# A nanobody interface on a Solobacterium peptidase domain

The surface covered by this nanobody is a patch of β-strands and adjoining loops on a Peptidase S24/S26A/S26B/S26C domain-containing protein from Solobacterium. Isoleucine and proline side chains give the patch a nonpolar character, while arginine and glutamate place opposite charges beside it. All structures and outcomes described here are computational predictions, unconfirmed by experiment.

Target sequence: MDKESYLNNPQKIIMVSPELFDSDKSDFIAYASGNGMIRSGISDGDTLIFKNTSKLKDGEIGAFIMKGKETAVKRYFKRNDTVILEFDDGIQPPMIFSEKDVEIVGKLTYIIKKI

Starting nanobody: QVQLQESGGGLVQPGGSLRLSCIASGRTSSIYFMGWFRQVPGKERTFVSGIILEDDRTYYVNSVKGRFTISRDRAKNTVYLQMNSLKPEDTAVYYCAAGTPGSENYYWGQGTQVTVSS

This is the structural model for those sequences.
């Protein structure tokens, strides 16, 4: 799945404040699946708001497309041409990619918790 | 194209220590990550600890934090796992793993048995 196809995939519609979401800049919403980021405060079913950007700083949580097909929400680190995508569940090893095999889709800015 | 040789397993009493070693040979320049997984019979292999070879960033599963320390000798292409305060639940076959780009494709060693028993 390329970035354009990912961003055009139907999502559940929700109403958000314009202070949280800027549709003019192609900000987007995704829903968390699983508990791979549970220690970062992201639970299965939470609503995630992303700023549309292709650049992240070390330690930021982002949305990614890996190998042009698989999607993920992980903590990001880059070392030269190597991208490290960390789970935050205290269980799983980091995922390690060549830079060319990972596309940054967005930066996580808000979590809306399902209570 | 990468060969991994583990050593250092054995039988130890609860509270004891062991140091595992893993030597990498072959086309080692493509390795970005080395670490340890363990397996109990009848169960899937699970992550224990790892290290990013470029910057020595380390990772530990929660059950071993504070007890296990991963380190490496850059000159010898060798990774070590110092295992302290061992518990019976640490009993497993420990496998060295080497990761290349594509993250889910690890090279594996043959495994070394660690048994923690009184």
């Amino acid at each position: 799945m390329d970035k354009e196809s990912y961003l055009n995939n139907p999502q559940k519609i929700i109403m958000v404040s314009p202070e949280l979401f800027d549709s003019d800049k192609s900000d987007f919403i995704a829903y968390a699946s699983g508990n791979g980021m549970i220690r970062s405060g992201i639970s299965d079913g939470d609503t995630l708001i992303f700023k549309n950007t292709s650049k992240l700083k070390d330690g930021e949580i982002g949305a990614f497309i890996m190998k042009g097909k698989e999607t993920a929400v992980k903590r990001y680190f880059k070392r030269n041409d190597t991208v490290i995508l960390e789970f935050d569940d205290g269980i799983q090893p980091p995922m390690i990619f060549s830079e060319k095999d990972v596309e940054i889709v967005g930066k996580l800015t808000y979590i809306i918790k399902k209570i | 194209q990468v060969q991994l040789q583990e050593s250092g397993g054995g039988l130890v009493q609860p509270g004891g220590s062991l140091r595992l070693s893993c030597i990498a040979s072959g086309r080692t320049s493509s390795i970005y990550f080395m670490g340890w997984f363990r397996q109990v019979p009848g169960k899937e292999r699970t992550f224990v600890s790892g290290i990013i070879l470029e910057d020595d960033r380390t990772y530990y599963v929660n059950s071993v934090k504070g007890r296990f320390t991963i380190s490496r000798d850059r000159a010898k292409n060798t990774v070590y796992l110092q295992m302290n305060s061992l518990k019976p639940e640490d009993t497993a076959v420990y496998y060295c793993a080497a990761g290349t780009p594509g993250s889910e494709n690890y090279y594996w060693g043959q495994g070394t048995q660690v048994t923690v028993s009184s």

Residues are numbered sequentially along each chain, without an antibody numbering scheme. In CDR1 of the starting binder, Y32 rests on target T82, and F33 on target P94 and I96. In CDR2, I52 covers target I84 and I96, E54 and D55 meet target R79, and R57 and Y59 engage target E86. Framework residues F47, V61 and N62 follow the target loop from G90 to P93, while G102 in CDR3 shares a backbone hydrogen bond with target I96. Each candidate is made from, and compared with, the best design so far, called the baseline.

## CDR2 and the target's strands

The I52V+Y59F+Y106L variant, modelled with the target, appears to be a far weaker binder. It shortens the side chain covering target I84 and I96, removes the hydroxyl that bonds to target E86, and replaces a tyrosine grazing target P93 and P94. No reliable pose emerges, so the new contacts are unknown and no single mutation can be blamed.

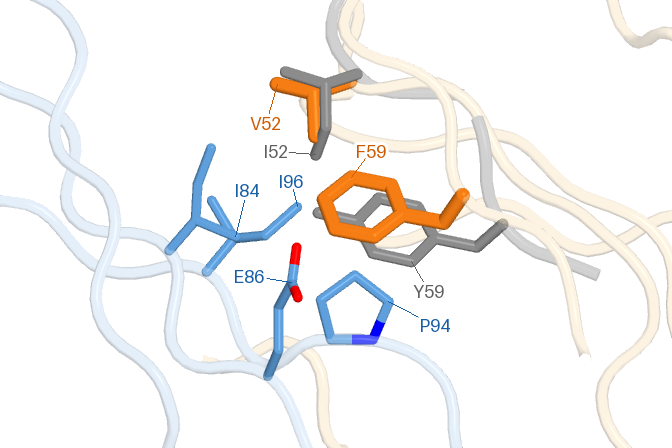
Binder mutations Y59F and I52V are shown near target I84, E86, P94 and I96, with old side chains in gray, new ones in orange and target residues in blue. Dashes in these pictures mark polar contacts in a single prediction; the discussion ignores those that don't recur across predictions.

With Y59N+G102D+Y106H, predicted binding deteriorates sharply against the baseline. Binder Y59 normally lies against target E86 and P94, and binder G102 bonds to the backbone of target I96. Losing an aromatic ring or a flexible glycine could disturb these contacts, but the pose is again too uncertain to tell. The starting design remains the baseline.

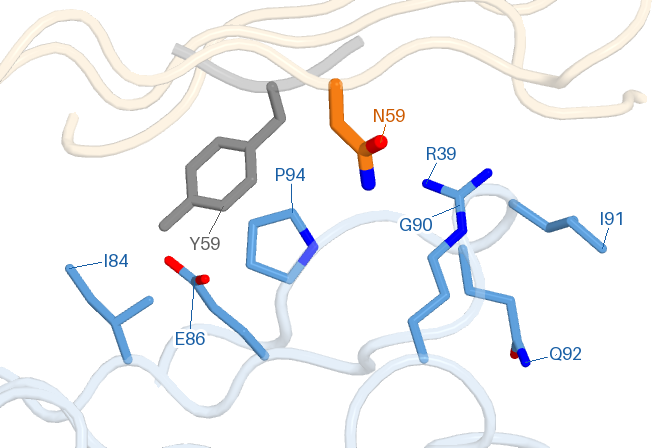
Binder Y59N is shown with nearby target residues, including I84, E86 and P94.

Y32Q+D55Y+T100S renders the binder stickier toward the target in the prediction. Binder Q32 hydrogen-bonds to target T82, where tyrosine only rested. Binder Y55 gives up the salt bridge to target R79, but bonds to that residue's backbone and spreads over target R79, T82 and I84. Binder S100 makes no lasting contact, although its neighbour P101 settles onto target I96. The broader packing may explain the gain, and all three mutations enter the baseline.

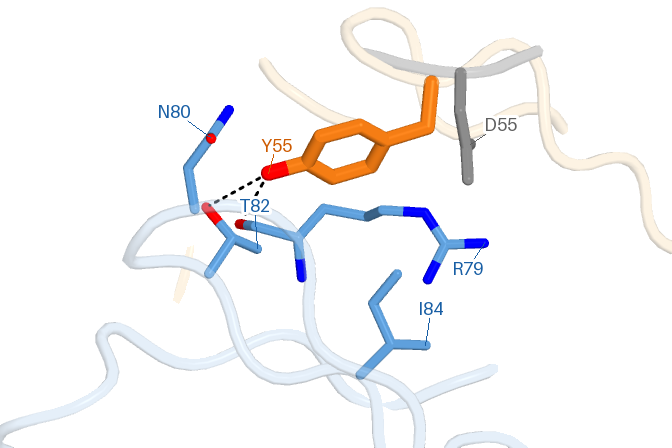
Binder D55Y is shown beside target R79, N80, T82 and I84.

The sequence containing E54L is predicted to bind with about the same tightness. Binder position 54 exchanges a hydrogen bond to target N80 for packing against target R79, whose long side chain offers some nonpolar surface. The two contacts may be of similar worth, and the baseline keeps glutamate.

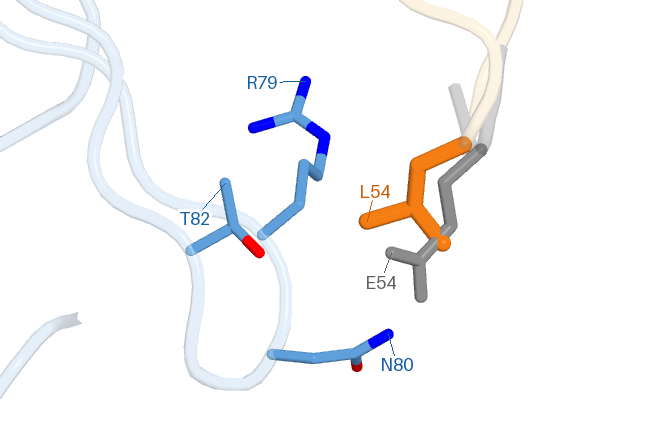
Binder E54L is shown beside target R79, N80 and T82.

## CDR1 and CDR3 around target T82 and I96

When G99K is introduced, the modelled complex is tighter. Neither glycine nor lysine makes a persistent target contact in this comparison, so the contacts do not explain the gain. One possibility is that replacing glycine restricts the motion of CDR3. The mutation is carried forward.

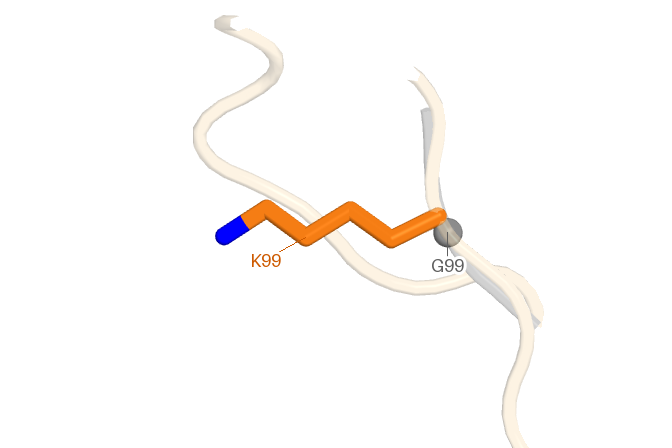
Binder G99K is shown with no target residue close enough to be drawn.

For Q32F+Y55D, the computed verdict is beneficial. Binder Q32 only grazes target T82 in the baseline, whereas phenylalanine lies across target R79, T82, I84 and I96, a broad surface that plausibly suits a nonpolar ring. Binder D55 restores the salt bridge to target R79. Elsewhere, binder E54, V61 and N62 gain contacts with target R79, I91 and R39, respectively, while binder G102 loses its backbone hydrogen bonds and binder P101 leaves target F97. The two mutations cannot be credited separately. Both enter the baseline, which now differs from the start by Y32F+G99K+T100S.

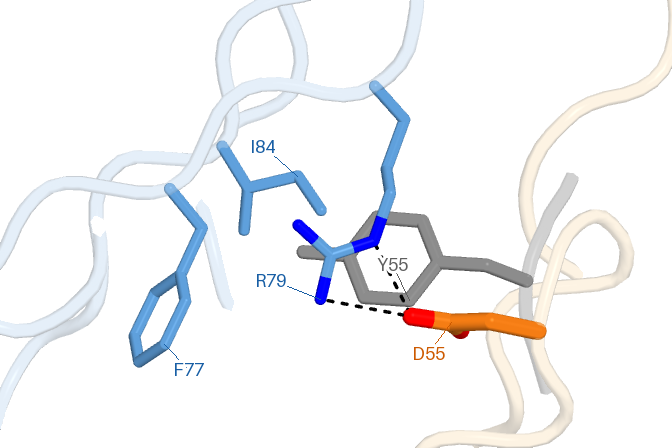
Binder Y55D is shown beside target F77, R79 and I84.

The F32Y+P101D variant, modelled in the complex, seems a much weaker binder. Binder Y32 adds a hydrogen bond to target T82 but no longer covers target R79 or I84. In the baseline, binder P101 sits against target T82 and I96 and shares a backbone hydrogen bond with target S98; aspartate maintains none of these contacts. Either mutation could contribute, and neither is kept.

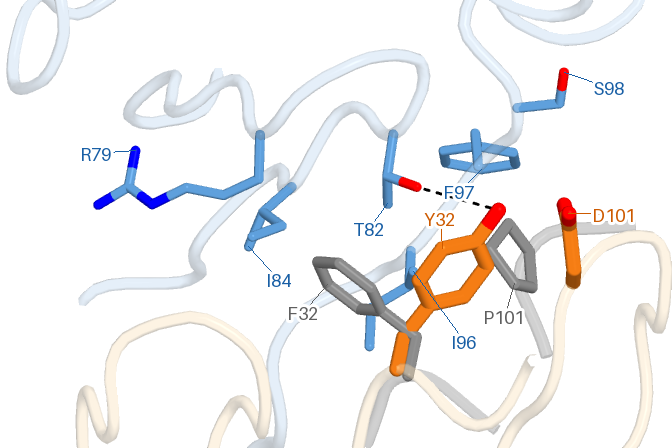
Binder F32Y and P101D are shown among target R79, T82, I84, I96, F97 and S98.

With P101E alone, predicted binding falls far below the baseline. The glutamate hydrogen-bonds to target T82 but gives up proline's packing and the backbone bond to target S98. Binder F32 also loses contact with target R79. A flexible, charged side chain seems a poor substitute for a compact ring beside target I96.

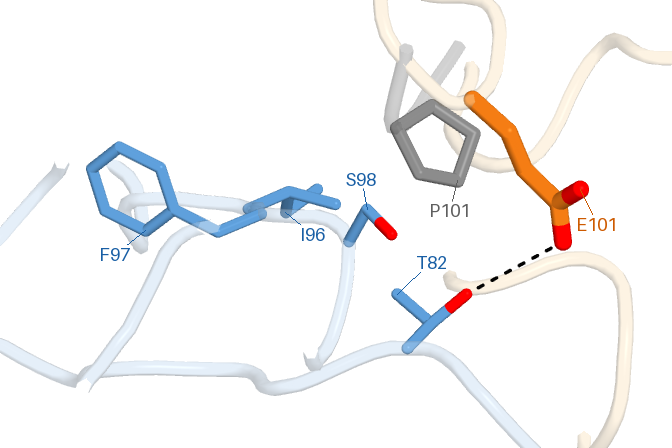
Binder P101E is shown beside target T82, I96, F97 and S98.

## Target E86 and the CDR3 loop

R57Q+G102Y leaves the binder about as sticky as before in the prediction. Binder R57 leans on target F77 and forms a salt bridge with target E86, whereas glutamine offers only a hydrogen bond to the latter. Binder Y102 adds a hydrogen bond to target D81 and rests on target S98. The mutations may each be neutral or may offset one another, and the baseline is unchanged.

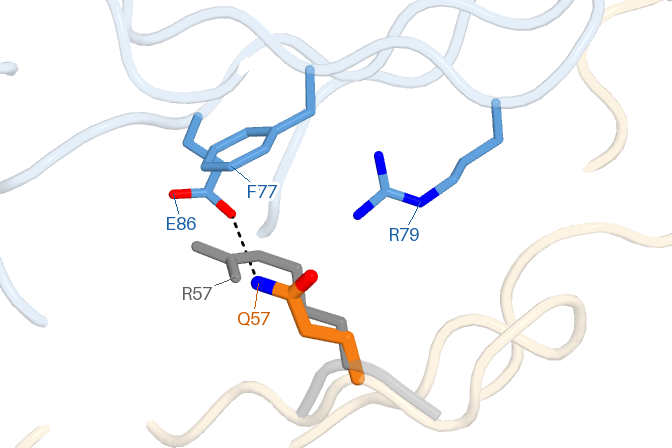
Binder R57Q is shown beside target F77, R79 and E86.

The sequence containing R57W+P101Y is expected to bind far more loosely. Despite their size, binder W57 merely brushes target E86 and binder Y101 scarcely reaches target T82. The arginine's salt bridge and the proline's contacts disappear, and binder F32, E54 and D55 all stop packing against target R79. The bulky rings may prevent the loops from seating closely.

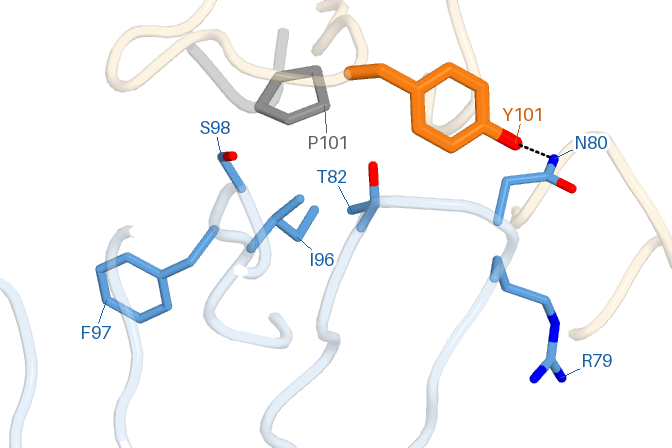
Binder P101Y is shown among target R79, N80, T82, I96, F97 and S98.

When P101L is introduced, the predicted complex is much weaker. Leucine still rests on target T82 but loses the contacts with target I96 and S98. Binder K99, which lies against target I96 in this baseline, loses that contact too. Since leucine is also nonpolar, hydrophobicity alone seems insufficient, and proline's shape or backbone constraint probably matters.

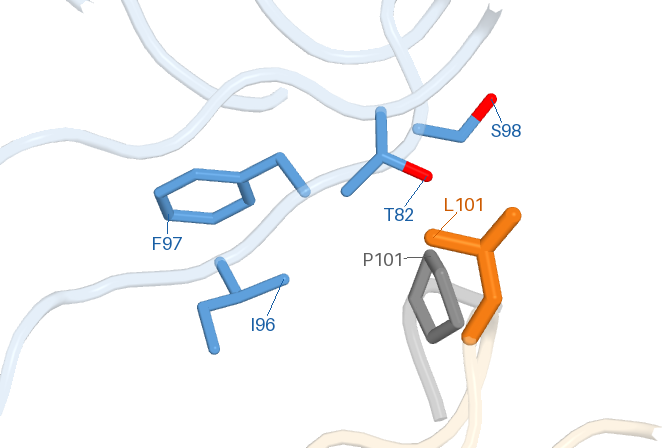
Binder P101L is shown beside target T82, I96, F97 and S98.

For D55W+Y59N, the computed verdict is strongly detrimental. Binder W55 covers target F77, R79 and I84 but cannot form a salt bridge. The shorter binder N59 still touches target P94 but no longer engages target E86, and binder F32 loses target R79 and I96. Added nonpolar contact apparently fails to repay these losses, although the share of each mutation is unresolved.

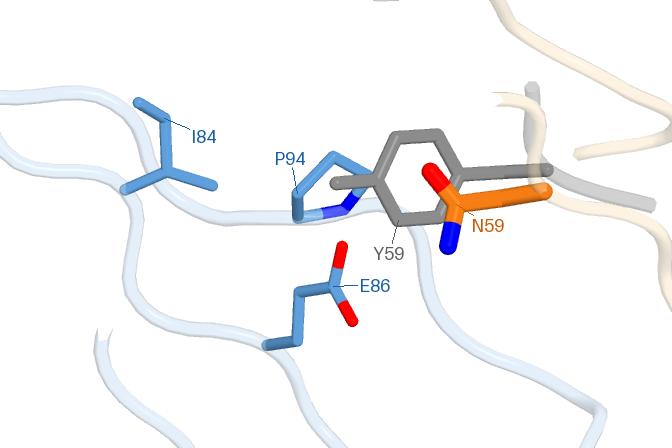
Binder Y59N is shown beside target I84, E86 and P94.

## The CDR1 rings and CDR2 charges

The F32S+Y106L variant, modelled with the target, appears to be a weaker binder. Serine hydrogen-bonds to target T82 but is too small to span the surface that phenylalanine covers. Binder position 106 loses only a glancing contact with target P93 and P94. The larger change in contacts points to binder position 32, though this candidate does not isolate it.

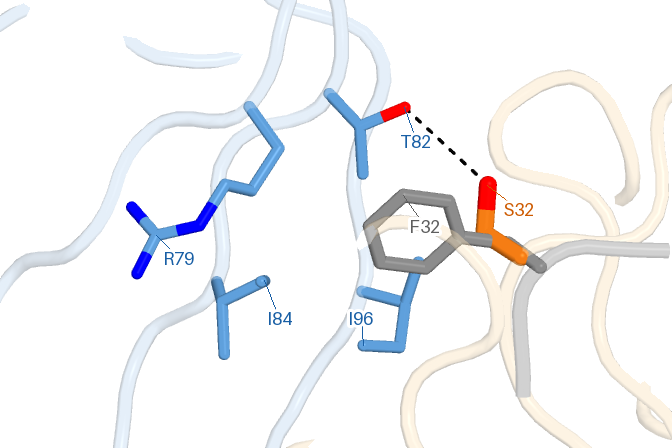
Binder F32S is shown beside target R79, T82, I84 and I96.

With F32G+R57L+E104D, predicted binding declines from the baseline. Binder G32 retains only a faint contact with target I96, and binder L57 forfeits the salt bridge to target E86. Binder F33 and K99 also cease to rest on target I96. A new salt bridge from binder D104 to target K67 apparently does not make up the difference.

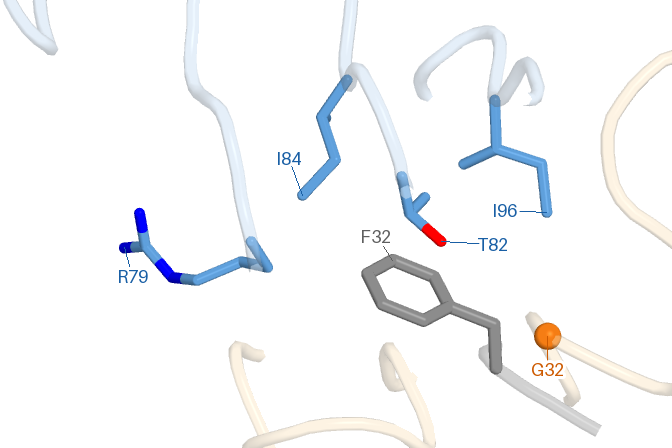
Binder F32G is shown beside target R79, T82, I84 and I96.

F33V+R57E is predicted to render the binder far less sticky. Valine removes the ring that covers target P94 and I96, while glutamate reverses the charge that pairs with target E86. Lost packing and electrostatic repulsion are both plausible causes, but there is no dependable pose in which to examine them.

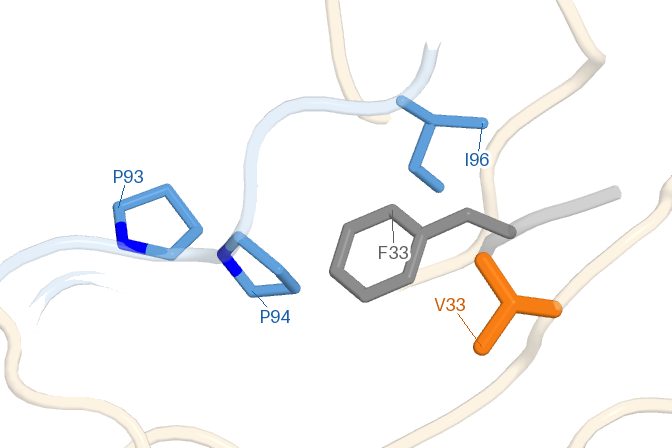
Binder F33V is shown beside target P93, P94 and I96.

The sequence containing D55W+R57L+E104M is expected to bind much more loosely. Binder W55 rests on target R79 and binder M104 on target K67, while binder L57 finds no stable partner. Both CDR2 salt bridges are gone, which suggests that nonpolar side chains serve this charged part of the target poorly when introduced together.

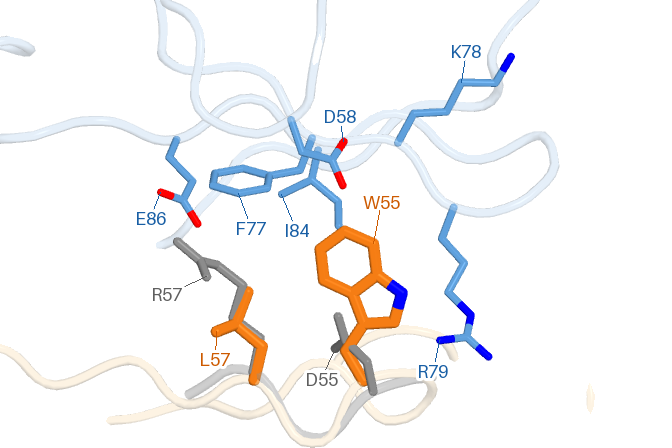
Binder D55W and R57L are shown with nearby target residues, including F77, R79, I84 and E86.

## CDR3 beside target S98

When Y59F+P101E is introduced, the modelled complex is far weaker. Binder F59 preserves the packing against target E86 and P94 but lacks the hydroxyl for a hydrogen bond. Binder E101 again trades proline's contacts for a bond to target T82. Because P101E alone causes a large predicted loss, the cost of removing the hydroxyl remains unknown.

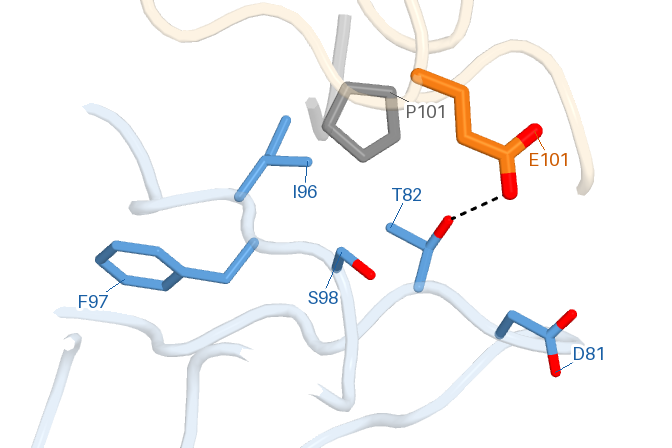
Binder P101E is shown among target D81, T82, I96, F97 and S98.

For P101G, the predicted effect is strongly detrimental. Glycine keeps the backbone hydrogen bond to target S98 but has no side chain to lay against target T82 and I96, and binder K99 also leaves target I96. The backbone bond therefore seems insufficient without the packing or rigidity of the proline ring.

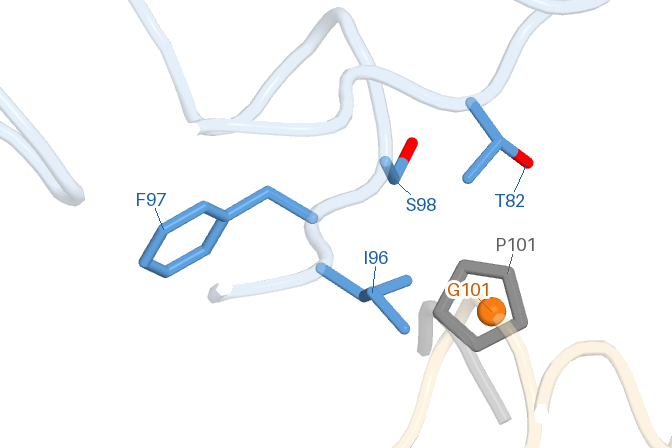
Binder P101G is shown beside target T82, I96, F97 and S98.

The E54S+P101I variant, modelled in the complex, seems a far weaker binder. Binder S54 loses the hydrogen bond to target N80 and only skims target R79, while binder I101 hardly reaches target T82 and S98. Given the earlier tolerance of E54L and the cost of other proline replacements, P101I is the likelier cause. The baseline stands.

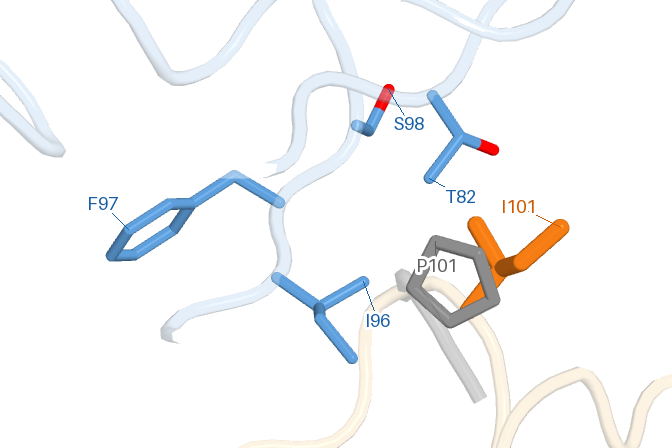
Binder P101I is shown beside target T82, I96, F97 and S98.

## The interface as a whole

The best design overall carries Y32F+G99K+T100S, with binder position 55 returned to its original aspartate. It is predicted to bind far better than the starting nanobody, and its interface is modelled with confidence.

Final nanobody: QVQLQESGGGLVQPGGSLRLSCIASGRTSSIFFMGWFRQVPGKERTFVSGIILEDDRTYYVNSVKGRFTISRDRAKNTVYLQMNSLKPEDTAVYYCAAKSPGSENYYWGQGTQVTVSS

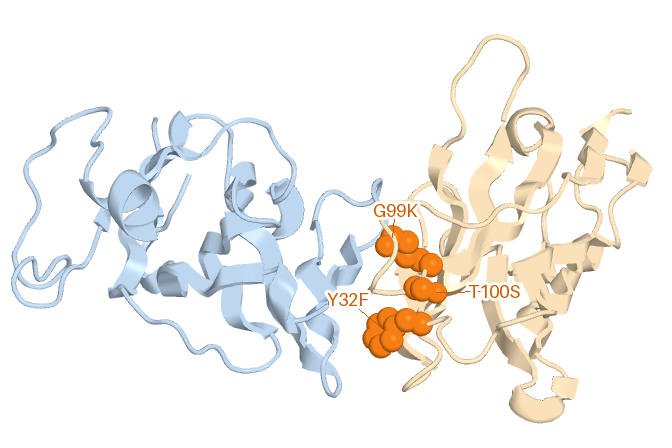
The whole final complex is shown with the target in pale blue, the binder in pale orange and the side chains that differ from the start as orange spheres.

The predictions favor a binder that covers target T82, I84 and I96 with closely fitting nonpolar side chains. The clearest preference is for proline at binder position 101, where glutamate, leucine and glycine each cause a large loss alone, and every replacement tried loses the packing against target I96. Phenylalanine appears best suited to binder position 32, although that evidence comes from combined mutations. Lysine is favored over glycine at binder position 99, while T100S has no demonstrated effect of its own. Binder F33 and I52 extend the nonpolar contact, and framework residues F47, V61 and N62, which are never varied, hold the adjoining target loop.

Around this centre, the predictions favor complementary polar groups: binder D55 opposite target R79, and binder R57 and Y59 opposite target E86. There is some latitude, since binder position 54 accepts leucine, and Y55 and Q57, which both retain hydrogen bonds, occur in candidates that improve or hold steady. The changes to avoid are replacing binder P101, shrinking the aromatic side chains at binder positions 32, 33 and 59, and leaving target R79 and E86 without polar partners in exchange for nonpolar bulk.